The target is a bacterial protein containing a DUF1488 domain, and the sequence here may cover only that domain. Its binding site is a largely helical surface with adjoining loops, where arginines lie beside exposed aromatic and aliphatic side chains. The binder is a nanobody.

Target sequence: MSNVLIEGRFVVCAACRYGDLIVCGARHYDMVMHSQLRQIREDKLFDFEAVGRAEQGFIDQFGVFMSREEAFKVAKAAGQLNVRRLKTPHPDSTELFSEDLY

Starting nanobody: QVQLQESGGGLVQAGGSLRLSCAASGRTFSDLDMGWFRQAPGKEREFVTAISWSGGSTNYADSVKGRFTISRDNAKNTAYLQMNSLKPEDTAVYYCAGLVDDPDSPDGLSLYWGQGTQVTVSS

The two are predicted to dock like this:
């Protein structure tokens, strides 16, 4: 598939995906995500095997989940990388972390 | 950190009853989903039942529905498994488990296990 979806896309927030379930926050496993996980655990029992199967990534403005690698490309193209990431001695890293945005 | 300690296992005749307890210490018990698993000799560990942190949701393996009941007492930091109408095929080591969302864990979740308690059901 073409990468035309990178152009005009923005990384909006950090996200974790557990199968079909996505939780979002400012940073991975912050208090916003924790609150969502806690409420979801009230409505359903998590599969105890879900431990170790979380996918960490990001959401774009269309609500589409992205891996850390895809999100890095999107954030770089959109000019979203902060000065700390731009000053990093490992500029060839291909993964986005929420600290890179804010 | 959470530490889990099972008790209440033993030998019982078929048709009998046992109540297992799982006492939690360390972190706040009221944050944990609690579960029971079992492992018979030569078999993989299998899910038996679980109860959400609030007590609002429960789930049971088909093989134990109607015979086993999970409950929790947050004031005593303890989960219980009431086992009725026991059958020889219920013979296993029973393990208590606790699950919590954990912002400091690399997976956002932490899973804790007890050491197990033996249940033996004789004919």
């Amino acid at each position: 598939m073409s990468n035309v979806l990178i152009e005009g896309r923005f990384v909006v927030c950090a996200a974790c995906r557990y199968g079909d379930l996505i939780v979002c926050g400012a940073r991975h496993y912050d208090m916003v995500m924790h609150s969502q996980l806690r409420q979801i655990r009230e409505d359903k029992l998590f599969d105890f095997e879900a431990v170790g199967r979380a996918e960490q990534g990001f959401i774009d403005q269309f609500g589409v989940f992205m891996s850390r690698e895809e999100a890095f490309k999107v954030a770089k193209a959109a000019g979203q990388l902060n000065v700390r990431r731009l000053k990093t001695p490992h500029p060839d890293s291909t993964e986005l972390f929420s600290e890179d945005l804010y | 950190q959470v530490q889990l300690q099972e008790s209440g296992g033993g030998l019982v005749q078929a048709g009998g009853s046992l109540r297992l307890s799982c006492a939690a210490s360390g972190r706040t018990f009221s944050d944990l989903d609690m579960g029971w698993f079992r492992q018979a000799p030569g078999k993989e560990r299998e899910f038996v039942t679980a109860i959400s942190w609030s007590g609002g949701s429960t789930n049971y393996a088909d093989s134990v529905k109607g015979r086993f009941t999970i409950s929790r007492d947050n004031a005593k930091n303890t989960a219980y498994l009431q086992m009725n109408s026991l059958k020889p095929e219920d013979t296993a080591v029973y393990y208590c488990a606790g699950l919590v969302d954990d912002p400091d864990s690399p997976d956002g979740l932490s899973l804790y296990w007890g050491q197990g308690t033996q249940v033996t059901v004789s004919s």

All structures and binding outcomes here are computed predictions, not measurements. Residues are numbered sequentially along each chain, without an antibody scheme. Every change is in the binder, whose three binding loops are CDR1, CDR2 and CDR3.

## Variant 1: A50G, G108P

In CDR2, A50 rests against target L45 and F48, while G108 in CDR3 only grazes target Y18, Y29 and L37. Under A50G and G108P, predicted affinity moves upward, and this variant becomes the current lead.

P108 meets target C16 and makes a backbone hydrogen bond to target H34. G50 gives up packing and binder D107 loses backbone hydrogen bonds, but binder S57 and L109 reach target L45 and L37, respectively. Proline may stiffen the loop usefully, though either change could be responsible.

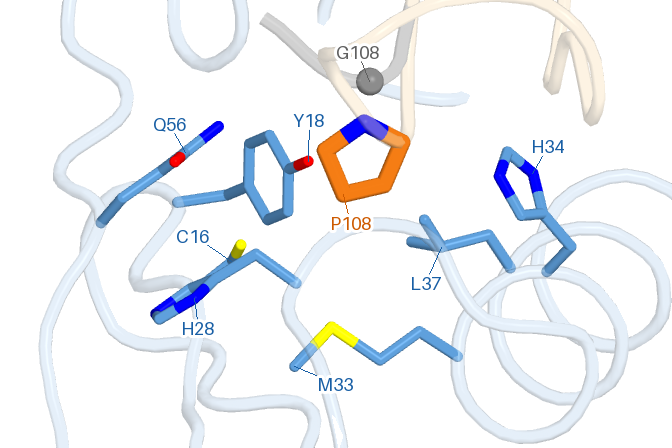
G108P is shown with the old residue in gray, the new one in orange, and target residues including C16, H34 and L37 in blue. These views use one predicted model apiece and draw its polar contacts as dashes; the text counts only contacts that most of the models share.

## Variant 2: D101E, D107P

In the lead's CDR3, D101 forms salt bridges with target R38 and R41, and D107 hydrogen-bonds to target Q56. Against the target, the D101E and D107P variant is predicted to perform about on par with the current lead, which stays.

E101 keeps both bridges and adds a hydrogen bond to the R38 backbone. P107 loses the Q56 bond, and binder D31 loses its bridge to R38. Gains and losses may cancel.

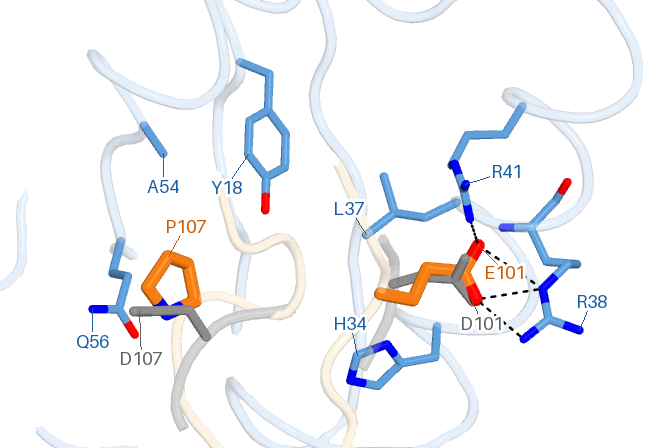
D101E and D107P appear with target R38, R41 and Q56.

## Variant 3: L99V, D101E, P106S, D107P

The same pair returns with two more CDR3 changes. L99 touches target R41, F46, F48 and V51, and P106 skims target Y29 and Q56. Set against the current lead, this variant shows superior modelled binding, and all four changes carry forward.

V99 keeps only F48 and V51. E101 bridges both arginines and hydrogen-bonds to target H34, S106 lies against Y29 and bonds to Q56, and P107 contacts target A54 and Q56. Since the pair alone is neutral, L99V or P106S probably tips the balance, perhaps because serine restores a bond to Q56.

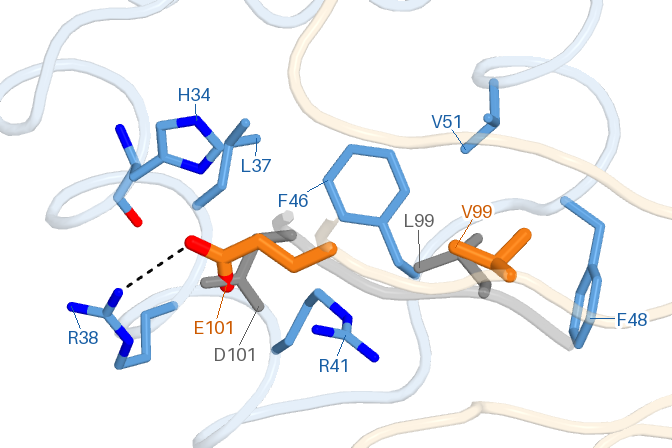
D101E and L99V appear with target H34, R38, R41, F48 and V51.

## Variant 4: L32P, D33Y, E101D, L109M

In CDR1, L32 brushes target R41, while D33 forms a salt bridge with it and touches target L45 and F48. E101 holds both target arginines, and L109 nestles among target Y18, L37, F46 and V51. When these changes are applied, binding should weaken sharply.

No reliable bound arrangement emerges, so new contacts are unknown. Aspartate at 101 works in earlier designs, making the lost charge at 33 a likelier suspect.

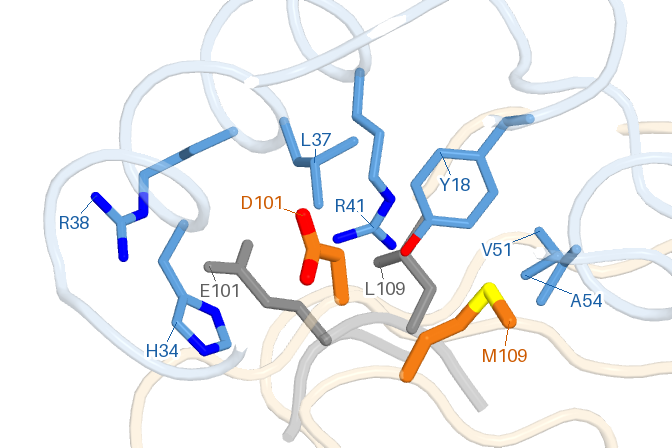
E101D and L109M are laid onto the earlier pose near target Y18, L37, R38 and R41.

## Variant 5: D31G, D33E, I51L, S106T

D31 makes a backbone hydrogen bond to target R41, the partner of D33. I51 in CDR2 grazes target L45, and S106 bonds to target Q56. The short version for these changes: binding is predicted to be far worse.

The binder's placement is uncertain. Glutamate preserves the charge at 33, but its extra length might misalign the salt bridge, and glycine might loosen CDR1.

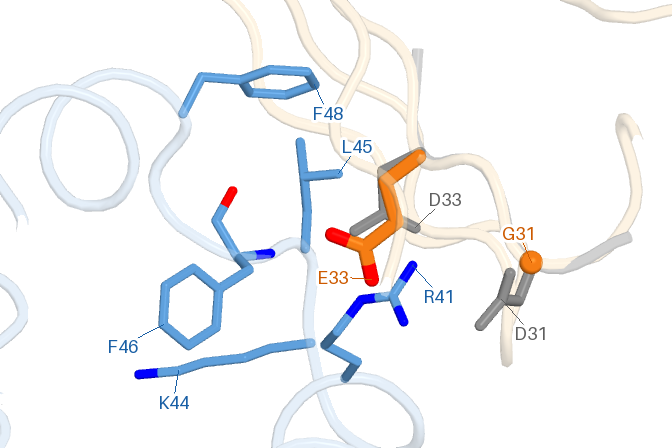
D33E and D31G are overlaid on the earlier pose beside target R41, L45 and F48.

## Variant 6: S57R, E101Q

S57 in CDR2 sits against target K44 and L45, and E101 engages target H34, R38 and R41. Under S57R and E101Q, computed affinity drops steeply.

The modelled complex is unreliable, but electrostatics suggests a reason. One change puts a positive charge beside a lysine, and the other removes a negative charge facing two arginines.

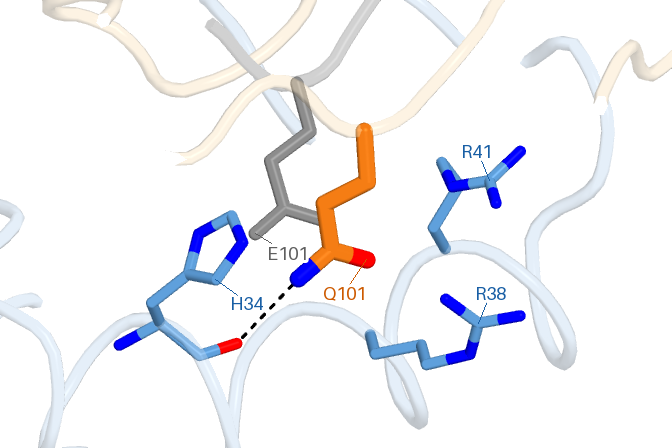
E101Q appears with target H34, R38 and R41.

## Variant 7: D33N, G50A, P107S, L109D

D33 pairs with target R41, and G50 lies at the edge of target L45 and F48. P107 contacts target A54 and Q56, and L109 contacts target Y18, L37, F46 and V51. This variant is expected to perform much worse than the current lead.

It has no dependable docking. Putting aspartate in leucine's hydrophobic niche is plausibly costly, because a buried charge sheds water without gaining a partner. Neutralizing D33 may add to that cost.

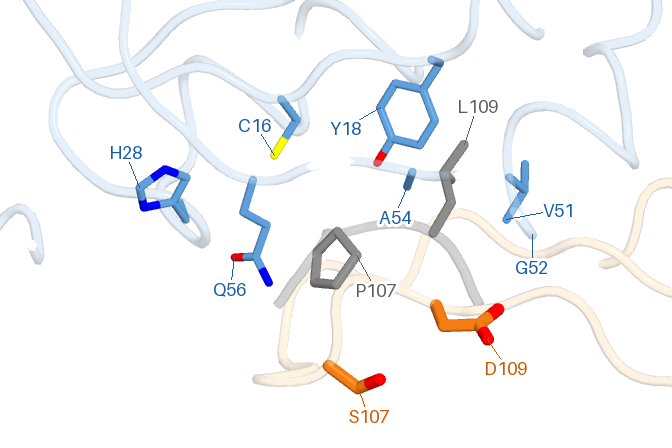
L109D and P107S are laid onto the earlier pose near target Y18, V51, A54 and Q56.

## Variant 8: D31E, L32I, A97V, L111F

D31 and L32 adjoin target R41. At the two ends of CDR3, A97 and L111 both touch target F48, and L111 also meets target V51. Set against the current lead, this variant has markedly inferior predicted binding.

No trustworthy contacts explain the result. Each change keeps its residue's broad character, so crowding around F48 by the larger valine and phenylalanine is one possibility.

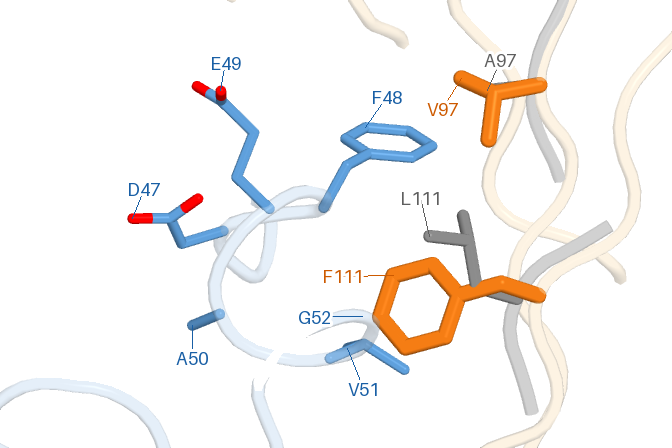
L111F and A97V are overlaid on the earlier pose beside target F48 and V51.

## Variant 9: N59G, A97E, S105I, S106G

N59 in CDR2 leans on target L45, and A97 on target F48. S105 skims target Y29, while S106 contacts both Y29 and target Q56. With these changes applied, the modelled interaction weakens greatly.

The prediction settles on no clear complex. Glutamate may be a poor neighbor for the F48 ring, and glycine at 106 lacks serine's hydrogen-bonding hydroxyl.

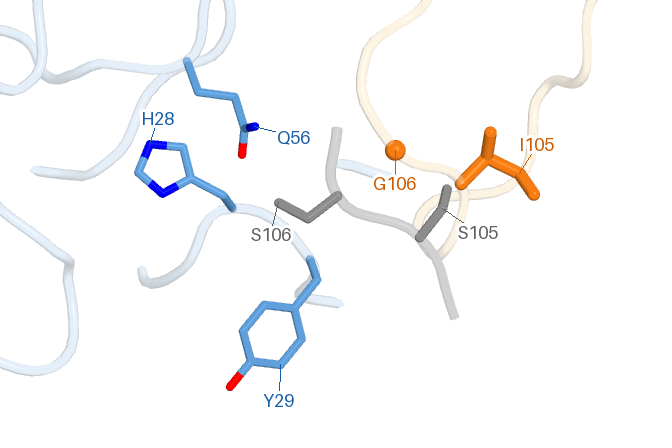
S106G and S105I are laid onto the earlier pose near target H28, Y29 and Q56.

## Variant 10: D33E, G35N, V99S, S110D

D33 bridges to target R41, and V99 covers target F48 and V51. G35 in CDR1 lightly touches F48, as S110 in CDR3 does V51. In short, expect much poorer binding in the model.

The bound geometry is unresolved. Serine at 99 probably sacrifices hydrophobic packing, and D33E appears in a second unfavorable set, though again with other changes.

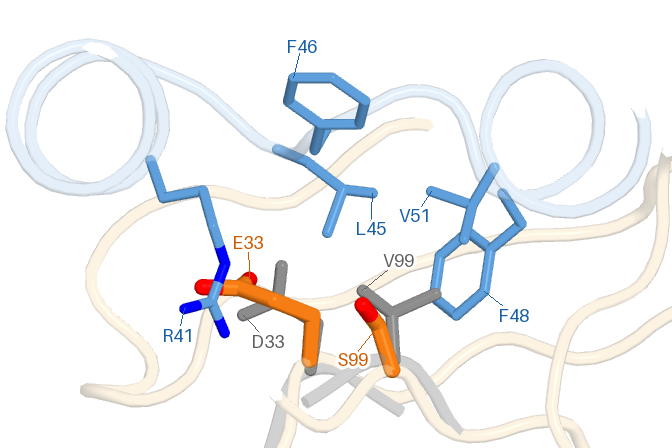
D33E and V99S are overlaid on the earlier pose beside target R41, F48 and V51.

## Variant 11: V99W, P107Q, P108L

V99 contacts target F48 and V51, P107 target A54 and Q56, and P108 target M33, H34 and L37. Under these changes, predicted affinity falls a long way.

New contacts cannot be read with confidence. Removing two adjacent prolines may let CDR3 lose its shape, and tryptophan may be too large for position 99.

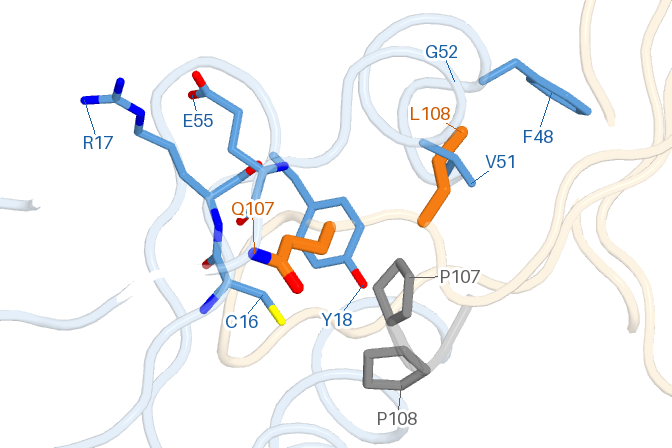
P108L and P107Q are laid onto the earlier pose near target C16, Y18 and V51.

## Variant 12: I51D, S52F, A97N, V99Y

I51 and S52 make glancing contact with target L45, while A97 and V99 press against target F48. This variant is computed to perform far below the current lead.

No convincing complex forms in the model. Larger, more polar residues may fit poorly around F48. Position 51 also usually points into a nanobody's core, where aspartate could destabilize the fold.

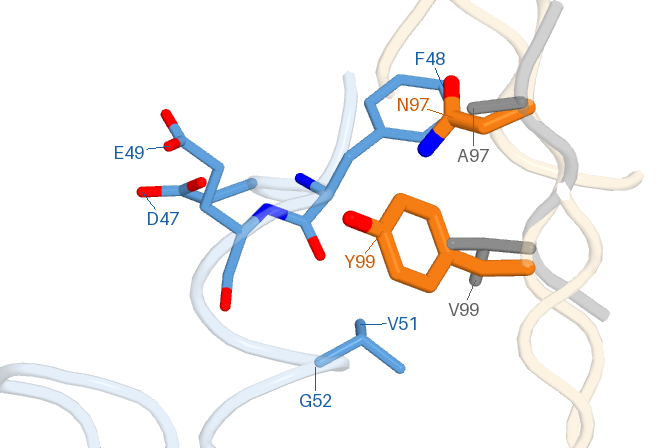
V99Y and A97N are overlaid on the earlier pose beside target F48, E49 and V51.

## Variant 13: G50I, P108K

G50 just reaches target L45 and F48, and P108 rests on target M33, H34 and L37. Compared with the current lead, the G50I and P108K variant has greatly inferior modelled binding.

Its position on the target is unclear. Isoleucine may overfill a space that accepts glycine or alanine, while lysine would bring flexibility and charge to a mostly nonpolar patch.

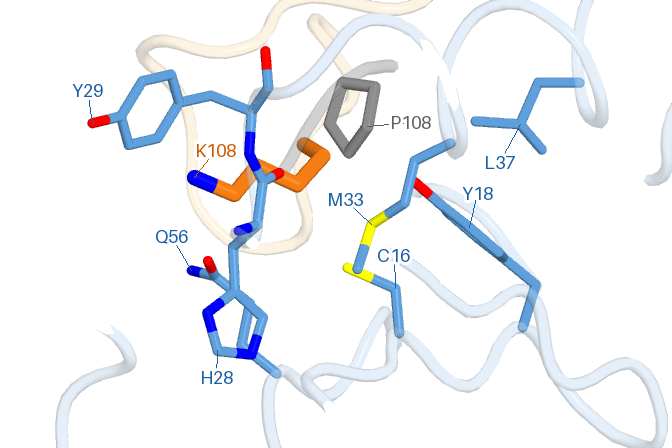
P108K is laid onto the earlier pose near target Y29, M33 and L37.

## Variant 14: V99L, D102V, S110F

V99 sits on target F48 and V51. Elsewhere in CDR3, D102 grazes target H34 and S110 grazes V51. When these changes are applied, binding is expected to strengthen, and this variant becomes the current lead.

The restored L99 again reaches target R41 and F46. Binder S105 gains a backbone hydrogen bond to H34, and P107 and P108 settle against target Y29. Losses include the E101 bridge to R41 and the S106 bond to target Q56.

Leucine's reach may help, but it is not isolated here. V102 hardly meets the target and F110 has no consistent contact, so any benefit from them may come through loop shape.

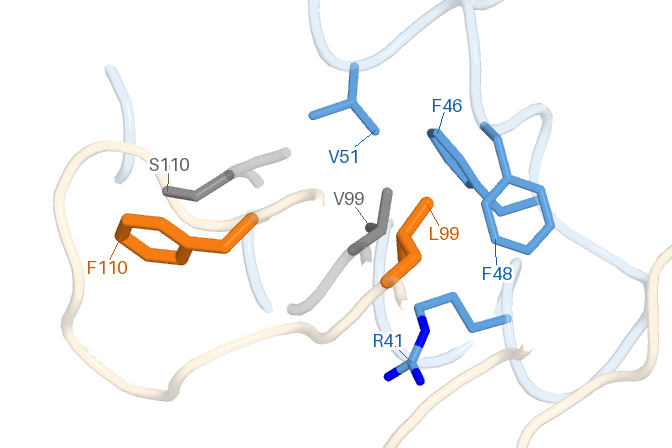
V99L and S110F appear with target R41, F46, F48 and V51.

## Variant 15: L32G, S52I, L109W

L32 and S52 both brush target R41, and S52 also brushes target L45. L109 fills the space among target Y18, L37, F46 and V51. The short version: predicted binding is much worse.

Without a dependable structure, the reason is a guess. Tryptophan is hydrophobic but may be too bulky for a niche that suits leucine.

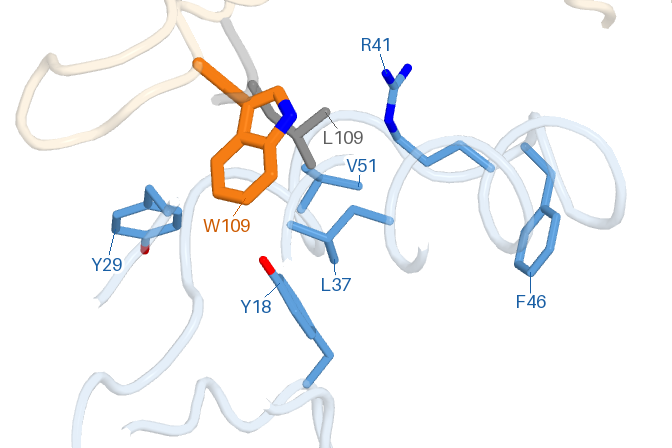
L109W appears with target Y18, L37, F46 and V51.

## Variant 16: G98L, P107G

In CDR3, G98 skims target F48 and P107 lies against target Y29. Under G98L and P107G, computed affinity moves sharply downward.

The binding mode is undetermined. Leucine may find no room at 98, and trading proline for glycine could raise the cost of ordering the loop.

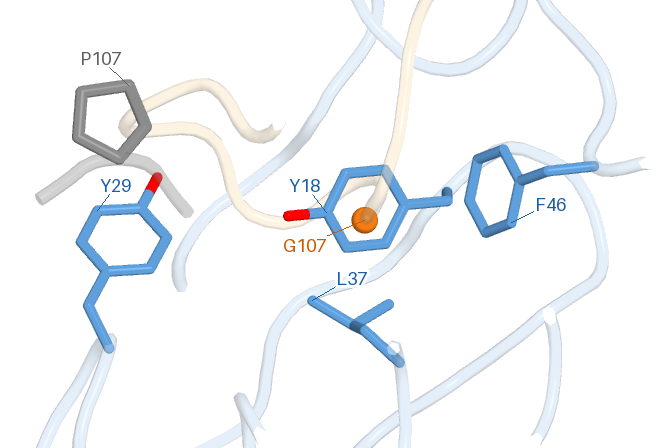
P107G is overlaid on the earlier pose beside target Y18, Y29 and L37.

## Variant 17: D33K, S57G, S105K

D33 pairs with target R41, S57 contacts target K44 and L45, and S105 has a backbone hydrogen bond to target H34. This variant is predicted to perform far worse than the current lead.

No credible placement results. Lysine at 33 probably turns attraction to R41 into repulsion, although the other changes may contribute.

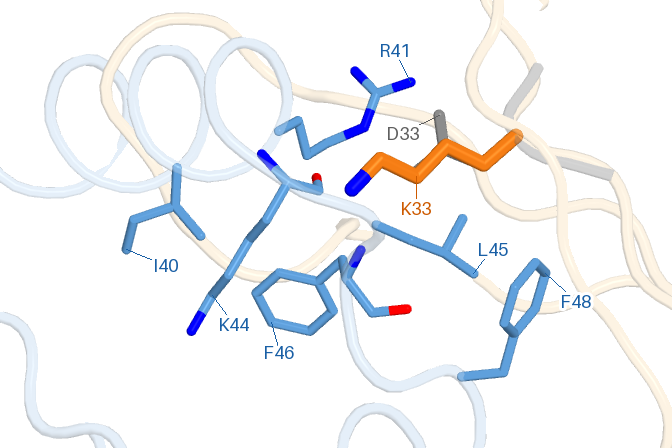
D33K is laid onto the earlier pose near target R41, L45 and F48.

## What the predictions favor

The best design is variant 14, which differs from the start by A50G, D101E, D102V, P106S, D107P, G108P and S110F. Its predicted binding is far better than the starting nanobody's, with moderate confidence in the modelled interface.

Final nanobody: QVQLQESGGGLVQAGGSLRLSCAASGRTFSDLDMGWFRQAPGKEREFVTGISWSGGSTNYADSVKGRFTISRDNAKNTAYLQMNSLKPEDTAVYYCAGLVEVPDSSPPLFLYWGQGTQVTVSS

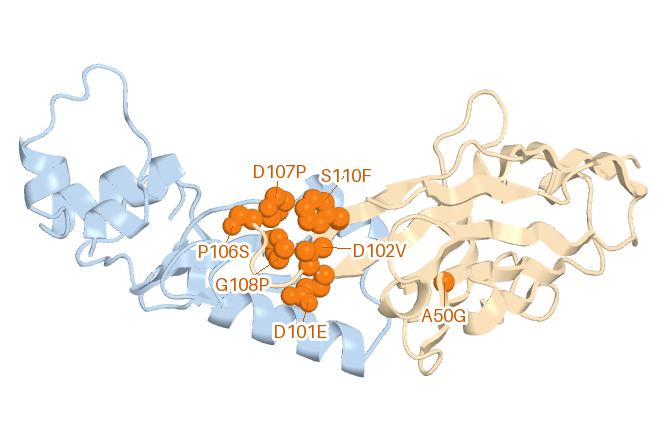
The whole final complex shows the target in pale blue, the binder in pale orange, and side chains that differ from the start as orange spheres.

The predictions favor acidic residues facing the target's arginines, with binder D33 against R41 and binder E101 against R38 and the nearby H34. They also favor moderately sized hydrophobic side chains. Binder A97, L99 and L111 join framework F37 around target F48, while L109 fits among target Y18, L37, F46 and V51. Valine also serves at 99.

Around this core, the favored designs keep binder positions 50 and 57 small near target L45. In the best, S106, P107 and P108 lie along target Y29, with the prolines probably steadying the loop.

The changes to avoid appear to be lost or reversed charge near the arginines, polar or oversized residues at the hydrophobic contacts, and removal of those prolines. Every variant combines several changes, so these are inferred patterns rather than proven effects of single residues.